User: An exposed phenylalanine sits on a strand of my target, the cyanobacterial small ribosomal subunit protein uS19. How does my nanobody meet it?

Target: MSRSLKKGPFIADSLLTKIEKLNEKGDKQVIKTWSRASTIIPAMIGHTIAVHNGKQHVPIFISEQMVGHKLGEFAPTRTFRGHSKGDKKARR

Starting binder: QLQLVESGGGLVQAGGSMRLSCAASRNSDFFFDGWHRQAPGKQRELVAKISAVNTAYADSVKGRFTISRDNTKNTVYLQMNSLKVEDTAVYYCAAVDLDDNRRYWGQGTQVTVSS

This is the structural model for those sequences.
């Protein structure tokens, strides 16, 4: 048993409440959130969470291997390759 | 109001392939959720799910079906290979309207796999 598991992940209260309510109903309704800092927990597996990246909500289907990561890791703010627009170098 | 139109269904022999398409009525403030199907006498079941970062498949279709999307056409696809009689069903695409946070369904497209 690890003490790090005891600390508990940060999860925004509003997000956790929505997940618990949907799990009681067996409902996979999509959850919108702005909480990029919330940690993905097992109760979220099978849900689609739309995380705001500063511009738009990005849909993330939660799988088992995402548990322990933060939602923001899957909702990047970059929508283009950094230099490809107007870039004259060879195509990759 | 978000509207979805499925196409591409029909009759196909076992072992064959078919691609379904689902077009959305607008280009923003929604996202595709995936494909479900309903066989006669059964409940609607998930077939394939798509998000911005991953895909997922029902065990019965893994390795045979592939979900993809073309954001420039507001269209999601389901490529179905190695079709079996058990894949016979009405296939529905689903999307979520972010304005009202509701899931919307298309009218469905029939896929019939004959032996």
């Amino acid at each position: 048993m690890s003490r790090s598991l005891k600390k508990g992940p940060f999860i925004a209260d509003s997000l956790l409440t929505k997940i618990e309510k949907l799990n009681e109903k067996g409902d996979k309704q999509v959850i919108k959130t702005w909480s990029r800092a919330s940690t993905i927990i097992p109760a979220m597996i099978g849900h689609t969470i739309a995380v705001h990246n500063g511009k738009q909500h990005v849909p993330i289907f939660i799988s088992e291997q995402m548990v322990g990561h933060k939602l923001g890791e899957f909702a990047p703010t970059r929508t283009f390759r950094g230099h490809s627009k107007g870039d004259k170098k060879a195509r990759r | 109001q978000l509207q979805l139109v499925e196409s591409g269904g029909g009759l196909v022999q076992a072992g064959g392939s078919m691609r379904l398409s689902c077009a959305a009525s607008r280009n923003s403030d929604f996202f595709f959720d995936g494909w479900h199907r309903q066989a006669p006498g059964k409940q609607r079941e998930l077939v394939a799910k798509i998000s911005a970062v991953n895909t997922a498949y029902a065990d019965s279709v893994k390795g045979r079906f592939t979900i993809s999307r073309d954001n420039t056409k507001n269209t999601v696809y389901l490529q179905m290979n190695s079709l079996k009689v058990e894949d016979t069903a009405v296939y529905y695409c689903a999307a979520v309207d972010l304005d009202d946070n509701r899931r919307y369904w298309g009218q469905g497209t029939q896929v019939t796999v004959s032996s």

Expert: Every structure and binding outcome here is computed, not measured. Numbering runs sequentially along each chain, without an antibody scheme.

That residue is the target's Phe61, surrounded by the binder's CDR2 residues Lys49, Ser51, Asn54 and Ala56. In CDR1, binder Phe31 lies against target Val30, Thr48 and Pro59, while CDR3 reaches target Lys28, Val30 and Lys32. Each round edits the incumbent, the best binder so far.

User: Binder Asn54 hydrogen-bonds to the target's Phe61 backbone and touches Phe61 and Met66; Ala56 also meets Phe61. How would binding shift with Asn54Asp and Ala56Leu?

Expert: It would likely weaken. No reliable pose emerges, but aspartate lacks the amide's hydrogen-bond donor, and leucine may crowd the ring.

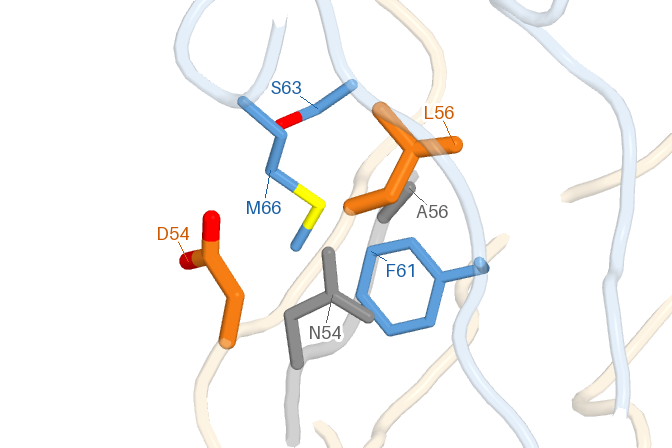
Asn54Asp and Ala56Leu near target Phe61, Ser63 and Met66, with old side chains gray, new ones orange and target residues blue. Throughout, dashed lines are the polar contacts of just the one model drawn; some don't hold up in repeat predictions, and the text doesn't count them.

User: Binder Asp29 has no stable contact, while Arg103 hydrogen-bonds to the target's Lys28 backbone. Are Asp29Asn and Arg103Trp a gain-of-affinity pair?

Expert: No, they reduce predicted affinity. The variant cannot be placed confidently; perhaps rigid tryptophan cannot reproduce arginine's long reach to the backbone.

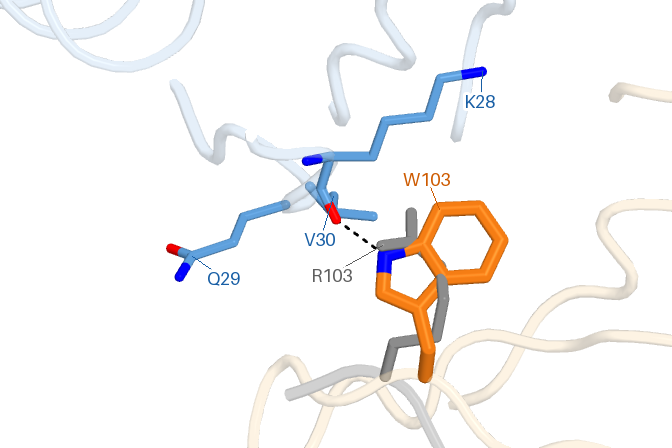
Arg103Trp near target Lys28, Gln29 and Val30.

User: Binder Ala56 rests on target Phe61, and Asn101 grazes target Gln29, Val30 and Lys32. Do Ala56Lys and Asn101Asp improve complementarity?

Expert: No, modelled binding worsens. The new contacts are uncertain, though both edits put charge near hydrophobic side chains, where shedding water could be costly.

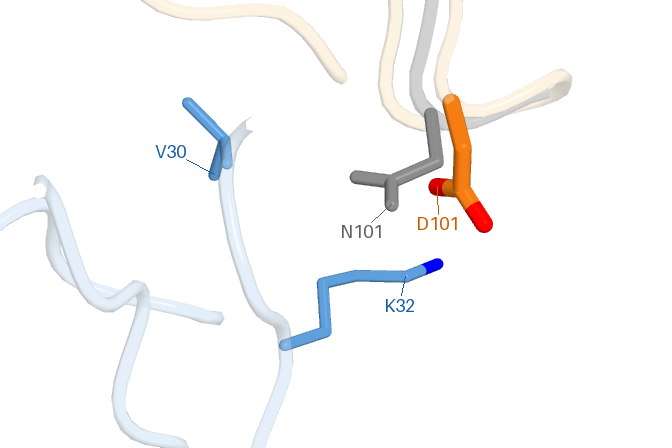
Asn101Asp near target Val30 and Lys32, with the variant laid onto the earlier pose.

User: Binder Ser51 touches target Ile60 and Phe61, bonding to the latter's backbone, and Val96 touches target Val30. If built, would a Ser51Val, Val96Leu variant beat the incumbent?

Expert: Probably not; it is predicted to fall short. There is no dependable pose to inspect. Losing serine's hydroxyl may matter, as may leucine's different shape.

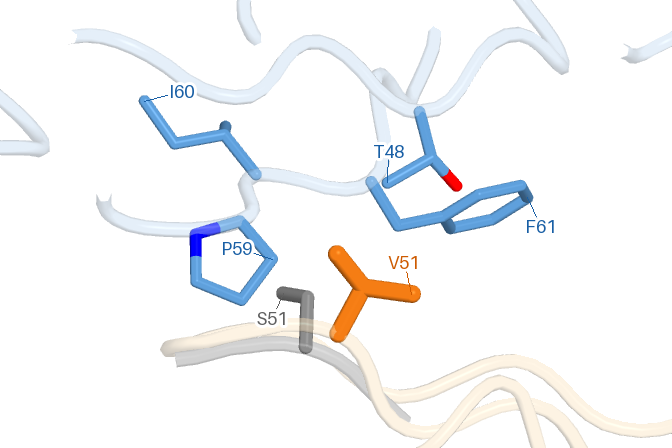
Ser51Val near target Thr48, Pro59, Ile60 and Phe61, with the variant laid onto the earlier pose.

User: Binder Ala52 lies against target Pro59, their backbones hydrogen-bonded, while Asn101 only brushes the target. Does Ala52Val with Asn101Ile make a stronger binder?

Expert: Yes, it is predicted to be stronger, and both edits carry forward. The pose shifts: Val52 meets target Val58, and Ile101 lies against target Val30, Lys32 and His57. Binder Val96 and Leu98 gain target Pro59, and binder Phe31 trades target Val30 and Thr48 for Val58. The hydrogen bonds from binder positions 51 and 52 disappear. Added hydrophobic packing plausibly outweighs them, though neither edit can be credited alone.

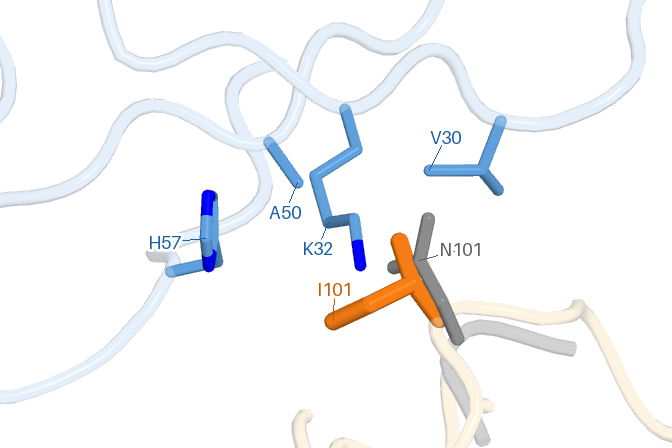
Asn101Ile near target Val30, Lys32, Ala50 and His57, with the earlier binder laid onto the variant's pose.

User: Binder Ala56 touches target Phe61, and Leu98 now touches target Pro59. Would Ala56Gly and Leu98Tyr leave it binding any differently?

Expert: Yes, far more weakly in the prediction, with no settled pose. Glycine removes a methyl group and loosens the backbone, while tyrosine may be too bulky beside the proline.

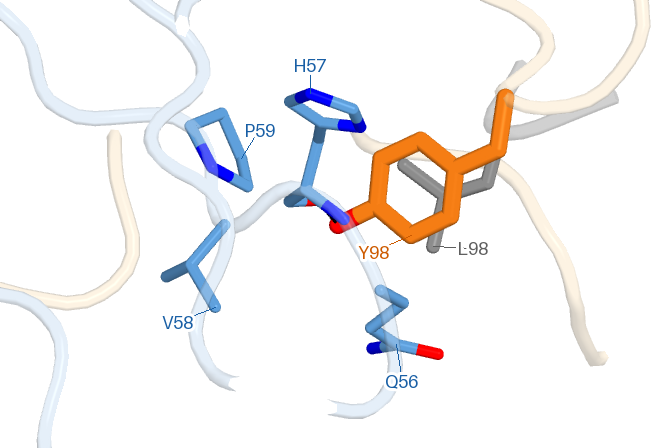
Leu98Tyr near target Gln56, His57, Val58 and Pro59.

User: Binder Ser28 in CDR1 has no lasting contact, and Val96 in CDR3 touches target Pro59. What would Ser28Asn and Val96Ile do to binding?

Expert: It is predicted to strengthen greatly, making this the incumbent. The pose moves again, and Ile96 spans target Val30 and Pro59. Binder Ser51 gains packing against target Phe61, while Arg103 loses a hydrogen bond to target Thr48. Isoleucine's extra carbon may fill a hydrophobic gap. Asn28 still has no stable partner, but could contribute through loop shape.

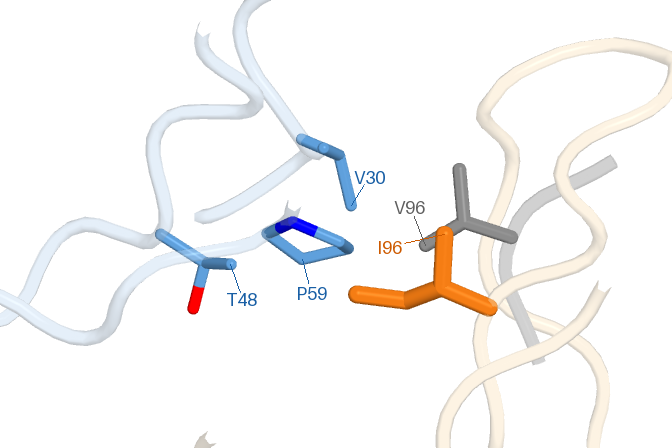
Val96Ile near target Val30, Thr48 and Pro59.

User: Binder Ser51 sits against target Ile60 and Phe61, and Arg103 bonds to target Lys28. Do Ser51Asp and Arg103Gly raise affinity?

Expert: No, computed affinity drops sharply, and the placement is unreliable. Aspartate may bury a charge against hydrophobic residues, and glycine has no side chain to make arginine's bond.

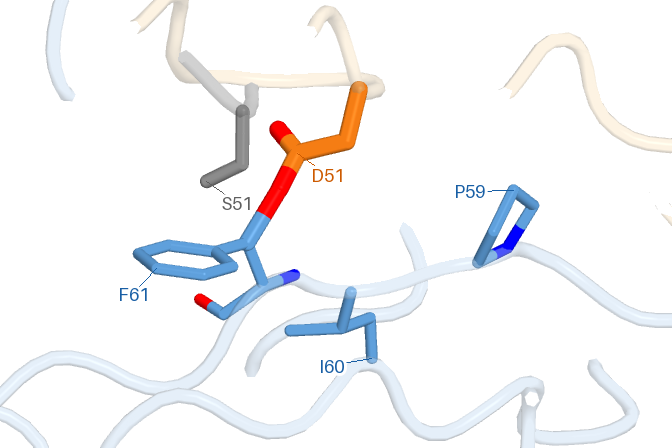
Ser51Asp near target Pro59, Ile60 and Phe61.

User: Binder Val53 touches Phe74 on a target helix, and Ile101 covers target Val30, Lys32 and His57. Do Val53Leu and Ile101Tyr improve the fit?

Expert: No, predicted binding worsens. Leu53 keeps target Phe74. Tyr101 meets target Lys32, Ala50 and His57 and bonds to the His57 backbone, but leaves Val30. Binder Arg103 gains a bond to target Thr48, while Ser51 loses target Phe61. The added hydrogen bonds apparently do not repay the lost packing.

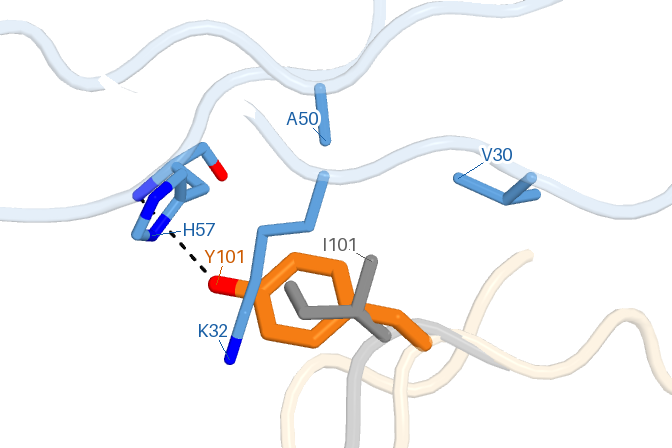
Ile101Tyr near target Val30, Lys32, Ala50 and His57.

User: Binder Leu98 touches target Gln56 and Pro59, and Arg103 reaches the target's Lys28 backbone. Would a Leu98Thr, Arg103Lys variant outdo the incumbent?

Expert: Probably not; it is expected to fall short. Thr98 keeps only target Gln56, and Lys103 merely skims target Val30. Binder Phe31, Lys49 and Ile101 gain contacts with target Gln56, Thr48 and Ala50 respectively, but the shorter side chains seem to give up more useful ones.

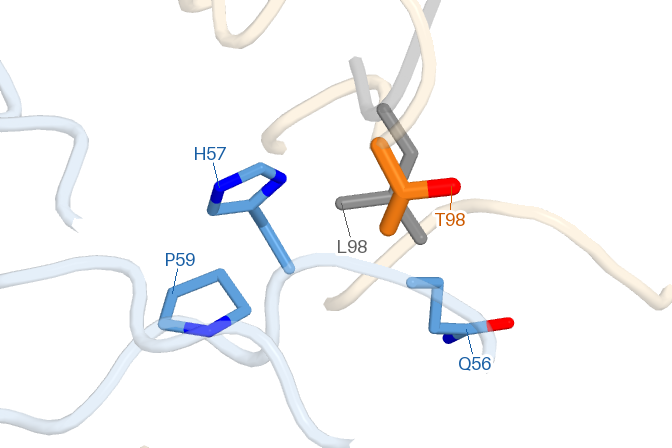
Leu98Thr near target Gln56, His57 and Pro59.

User: Binder Asp33 grazes target Thr48, and Arg103 bonds to target Lys28. Is a variant with Asp33Thr and Arg103Trp stronger?

Expert: No, it is predicted to be much weaker, with no trustworthy pose. Tryptophan here has now accompanied two setbacks, suggesting arginine matters, although neither round isolates it.

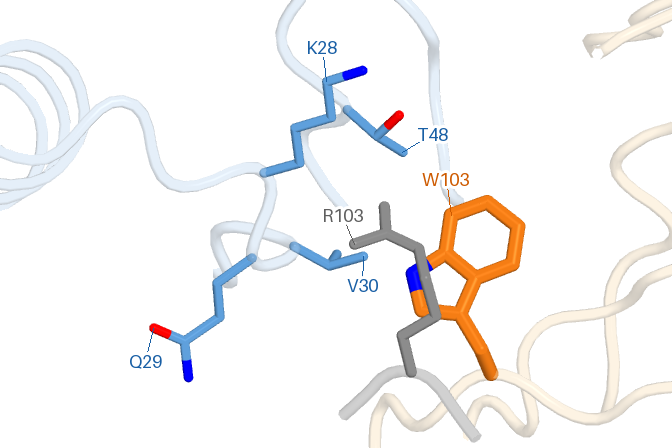
Arg103Trp near target Lys28, Gln29, Val30 and Thr48.

User: Binder Ile96 spans target Val30 and Pro59, and Ile101 meets target Val30, Lys32 and His57. Would Ile96Asn and Ile101Trp change binding?

Expert: Yes, modelled binding is far weaker. The contacts are unresolved, but asparagine brings a polar group to a hydrophobic patch, and tryptophan may not fit beside it.

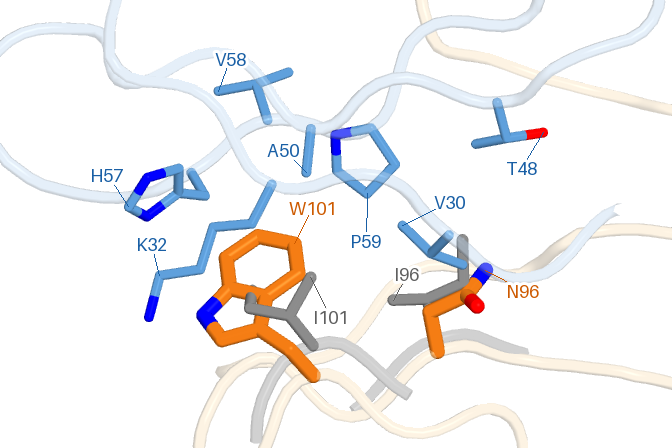
Ile96Asn and Ile101Trp near target Val30, Lys32, His57 and Pro59, with the variant laid onto the earlier pose.

User: Binder Asp33 hardly reaches target Thr48, whereas Asn54 touches target Phe61 and bonds to its backbone. How would binding respond to Asp33Ile and Asn54Arg?

Expert: It would likely weaken a great deal. No convincing pose appears; arginine may be too long to replace asparagine's close backbone bond.

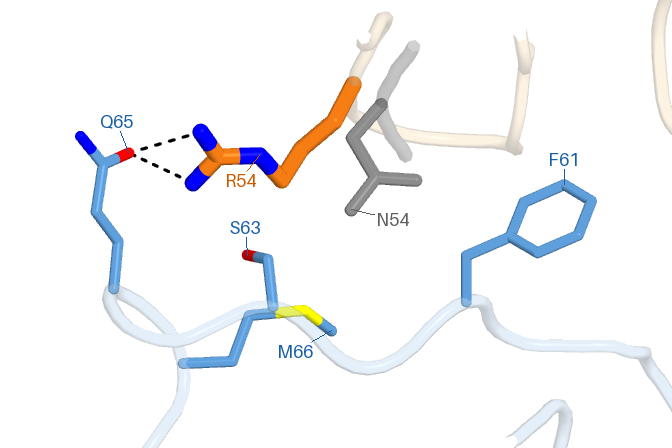
Asn54Arg near target Phe61, Ser63, Gln65 and Met66.

User: Binder Asn28 has no regular partner, and Arg103 holds the target's Lys28 backbone. Are Asn28Gly and Arg103Leu a gain for affinity?

Expert: No, they greatly reduce predicted affinity. Neither new residue holds a contact. Binder Ser51 loses target Phe61, though Lys49 gains a hydrogen bond to target Thr48. The missing arginine bond is a plausible cause, as is a floppier CDR1.

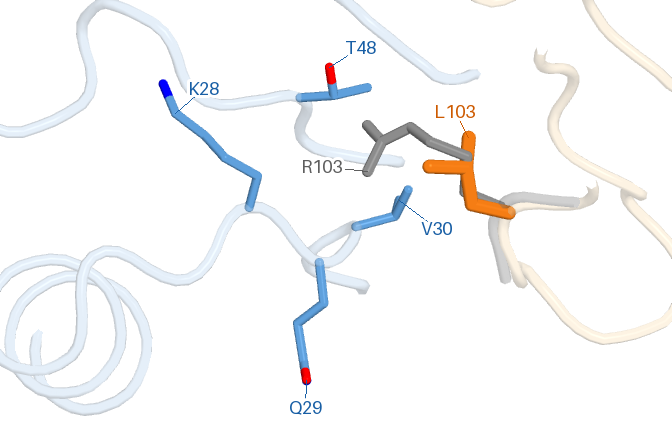
Arg103Leu near target Lys28, Gln29, Val30 and Thr48.

User: Binder Phe31 touches target Pro59 and Phe80, and Ile101 touches target Val30, Lys32 and His57. Do Phe31Tyr and Ile101Val improve complementarity?

Expert: No, predicted binding is about the same, so the incumbent stays. Tyr31 keeps target Pro59, and Val101 keeps target Lys32 and His57. These conservative edits may preserve the packing that matters most, or their effects may cancel.

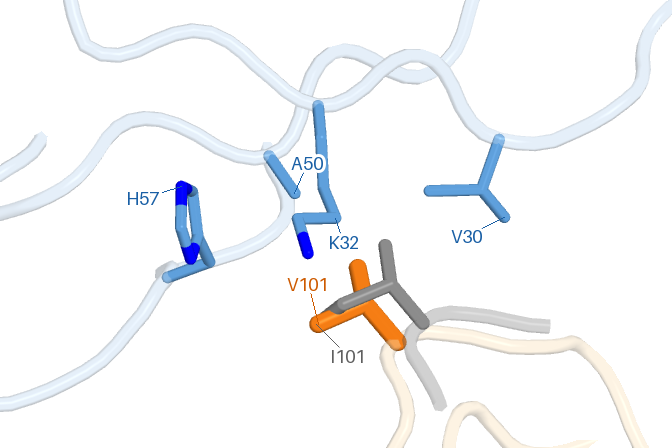
Ile101Val near target Val30, Lys32, Ala50 and His57.

User: Binder Asn28 makes no consistent contact, and Ala56 rests on target Phe61. Would a variant built with Asn28Ser and Ala56Lys beat the incumbent?

Expert: Probably not; it is predicted to fall far short. Ser28 remains unengaged and Lys56 still touches target Phe61, so the contacts do not explain the drop.

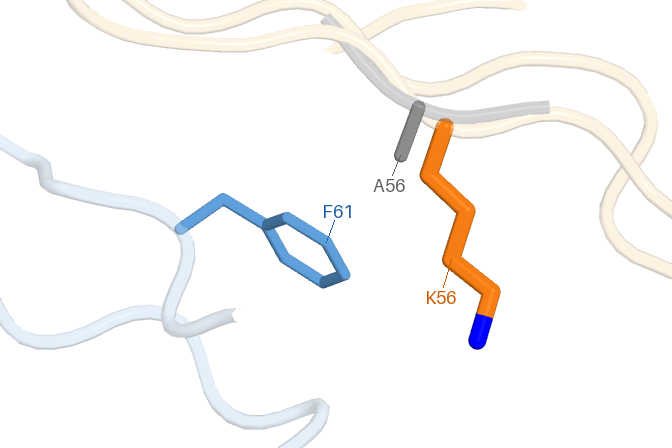
Ala56Lys beside target Phe61.

User: Binder Ser51 touches target Ile60 and Phe61, and Asn54 bonds to that phenylalanine's backbone. Is the binder stronger with Ser51Asn and Asn54Asp?

Expert: No, it is modelled as much weaker. In a shifted pose, Asn51 keeps serine's partners and bonds to the target's Phe61 backbone, and binder Arg103 gains a bond to target Thr48. Asp54, however, leaves target Phe61 and only brushes Met66. Replacing a donor with a negative charge may cost more than the new bonds return.

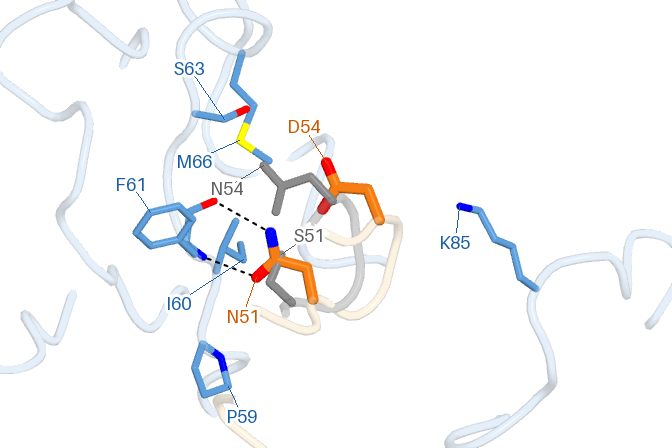
Ser51Asn and Asn54Asp near target Pro59, Ile60, Phe61 and Met66.

User: Binder Phe31 lies against target Pro59 and Phe80, and Asp33 skims target Thr48. Would Phe31Val and Asp33Asn make any difference?

Expert: Yes, expected binding is far weaker, and the pose is uncertain. Valine may be too small to replace the ring, though losing aspartate could also contribute.

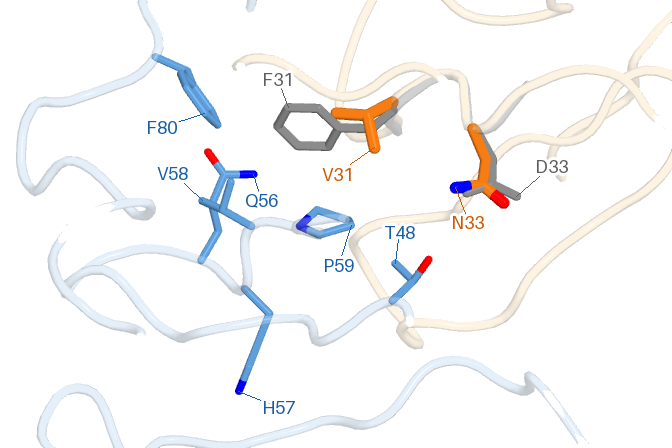
Phe31Val and Asp33Asn near target Thr48, Pro59 and Phe80, with the variant laid onto the earlier pose.

User: Binder Lys49 and Ser51 both touch target Phe61, with the serine also on target Ile60. How would binding shift with Lys49Asn and Ser51Ile?

Expert: It is predicted to weaken sharply. Both positions keep their partners, and Ile51 adds target Pro59. As the pose moves, binder Phe31, Leu46 and Arg103 gain target His83, Phe61 and Thr48 respectively, but binder Asn54 loses its bond to the Phe61 backbone. Isoleucine's bulk may push CDR2 out of register.

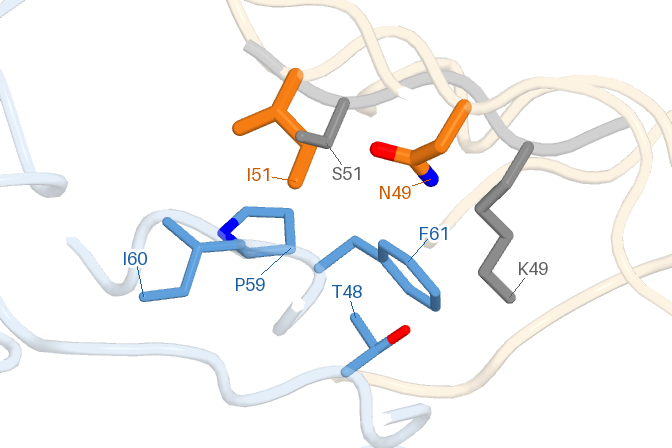
Lys49Asn and Ser51Ile near target Thr48, Pro59, Ile60 and Phe61.

User: Which design is best overall, and what does this target want?

Expert: The design from round seven, carrying Ser28Asn, Ala52Val, Val96Ile and Asn101Ile, is predicted to bind far better than the start, with moderate confidence in its interface.

Final binder: QLQLVESGGGLVQAGGSMRLSCAASRNNDFFFDGWHRQAPGKQRELVAKISVVNTAYADSVKGRFTISRDNTKNTVYLQMNSLKVEDTAVYYCAAIDLDDIRRYWGQGTQVTVSS

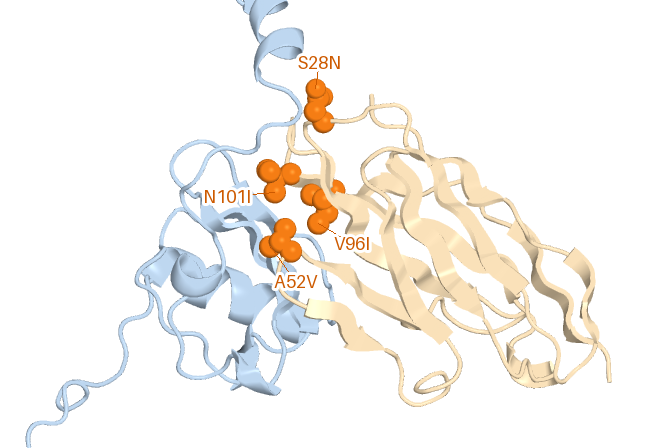
The final complex, with the target pale blue, the binder pale orange and side chains that differ from the start as orange spheres.

The predictions favor medium-sized hydrophobic side chains in CDR3: Ile96 across target Val30 and Pro59, Leu98 on target Gln56 and Pro59, and isoleucine, or perhaps valine, at binder position 101 by target Lys32 and His57. They also favor an aromatic ring at binder position 31 against target Pro59, and Arg103 reaching the target's Lys28 backbone.

Around target Phe61, they favor keeping binder Lys49, small residues at 51 and 56, and Asn54 for its backbone hydrogen bond. Binder Val52 and Val53 extend the packing to target Val58 and Phe74.

Because the edits come in pairs, these preferences are inferences. The predictions argue against added charge or bulk at binder positions 51, 54 and 56, large rings at 98 and 101, a polar residue at 96, and replacing Arg103. Binder Asn28 and Asp33 also seem worth keeping despite their scant contact, since every variant that replaces either fares far worse.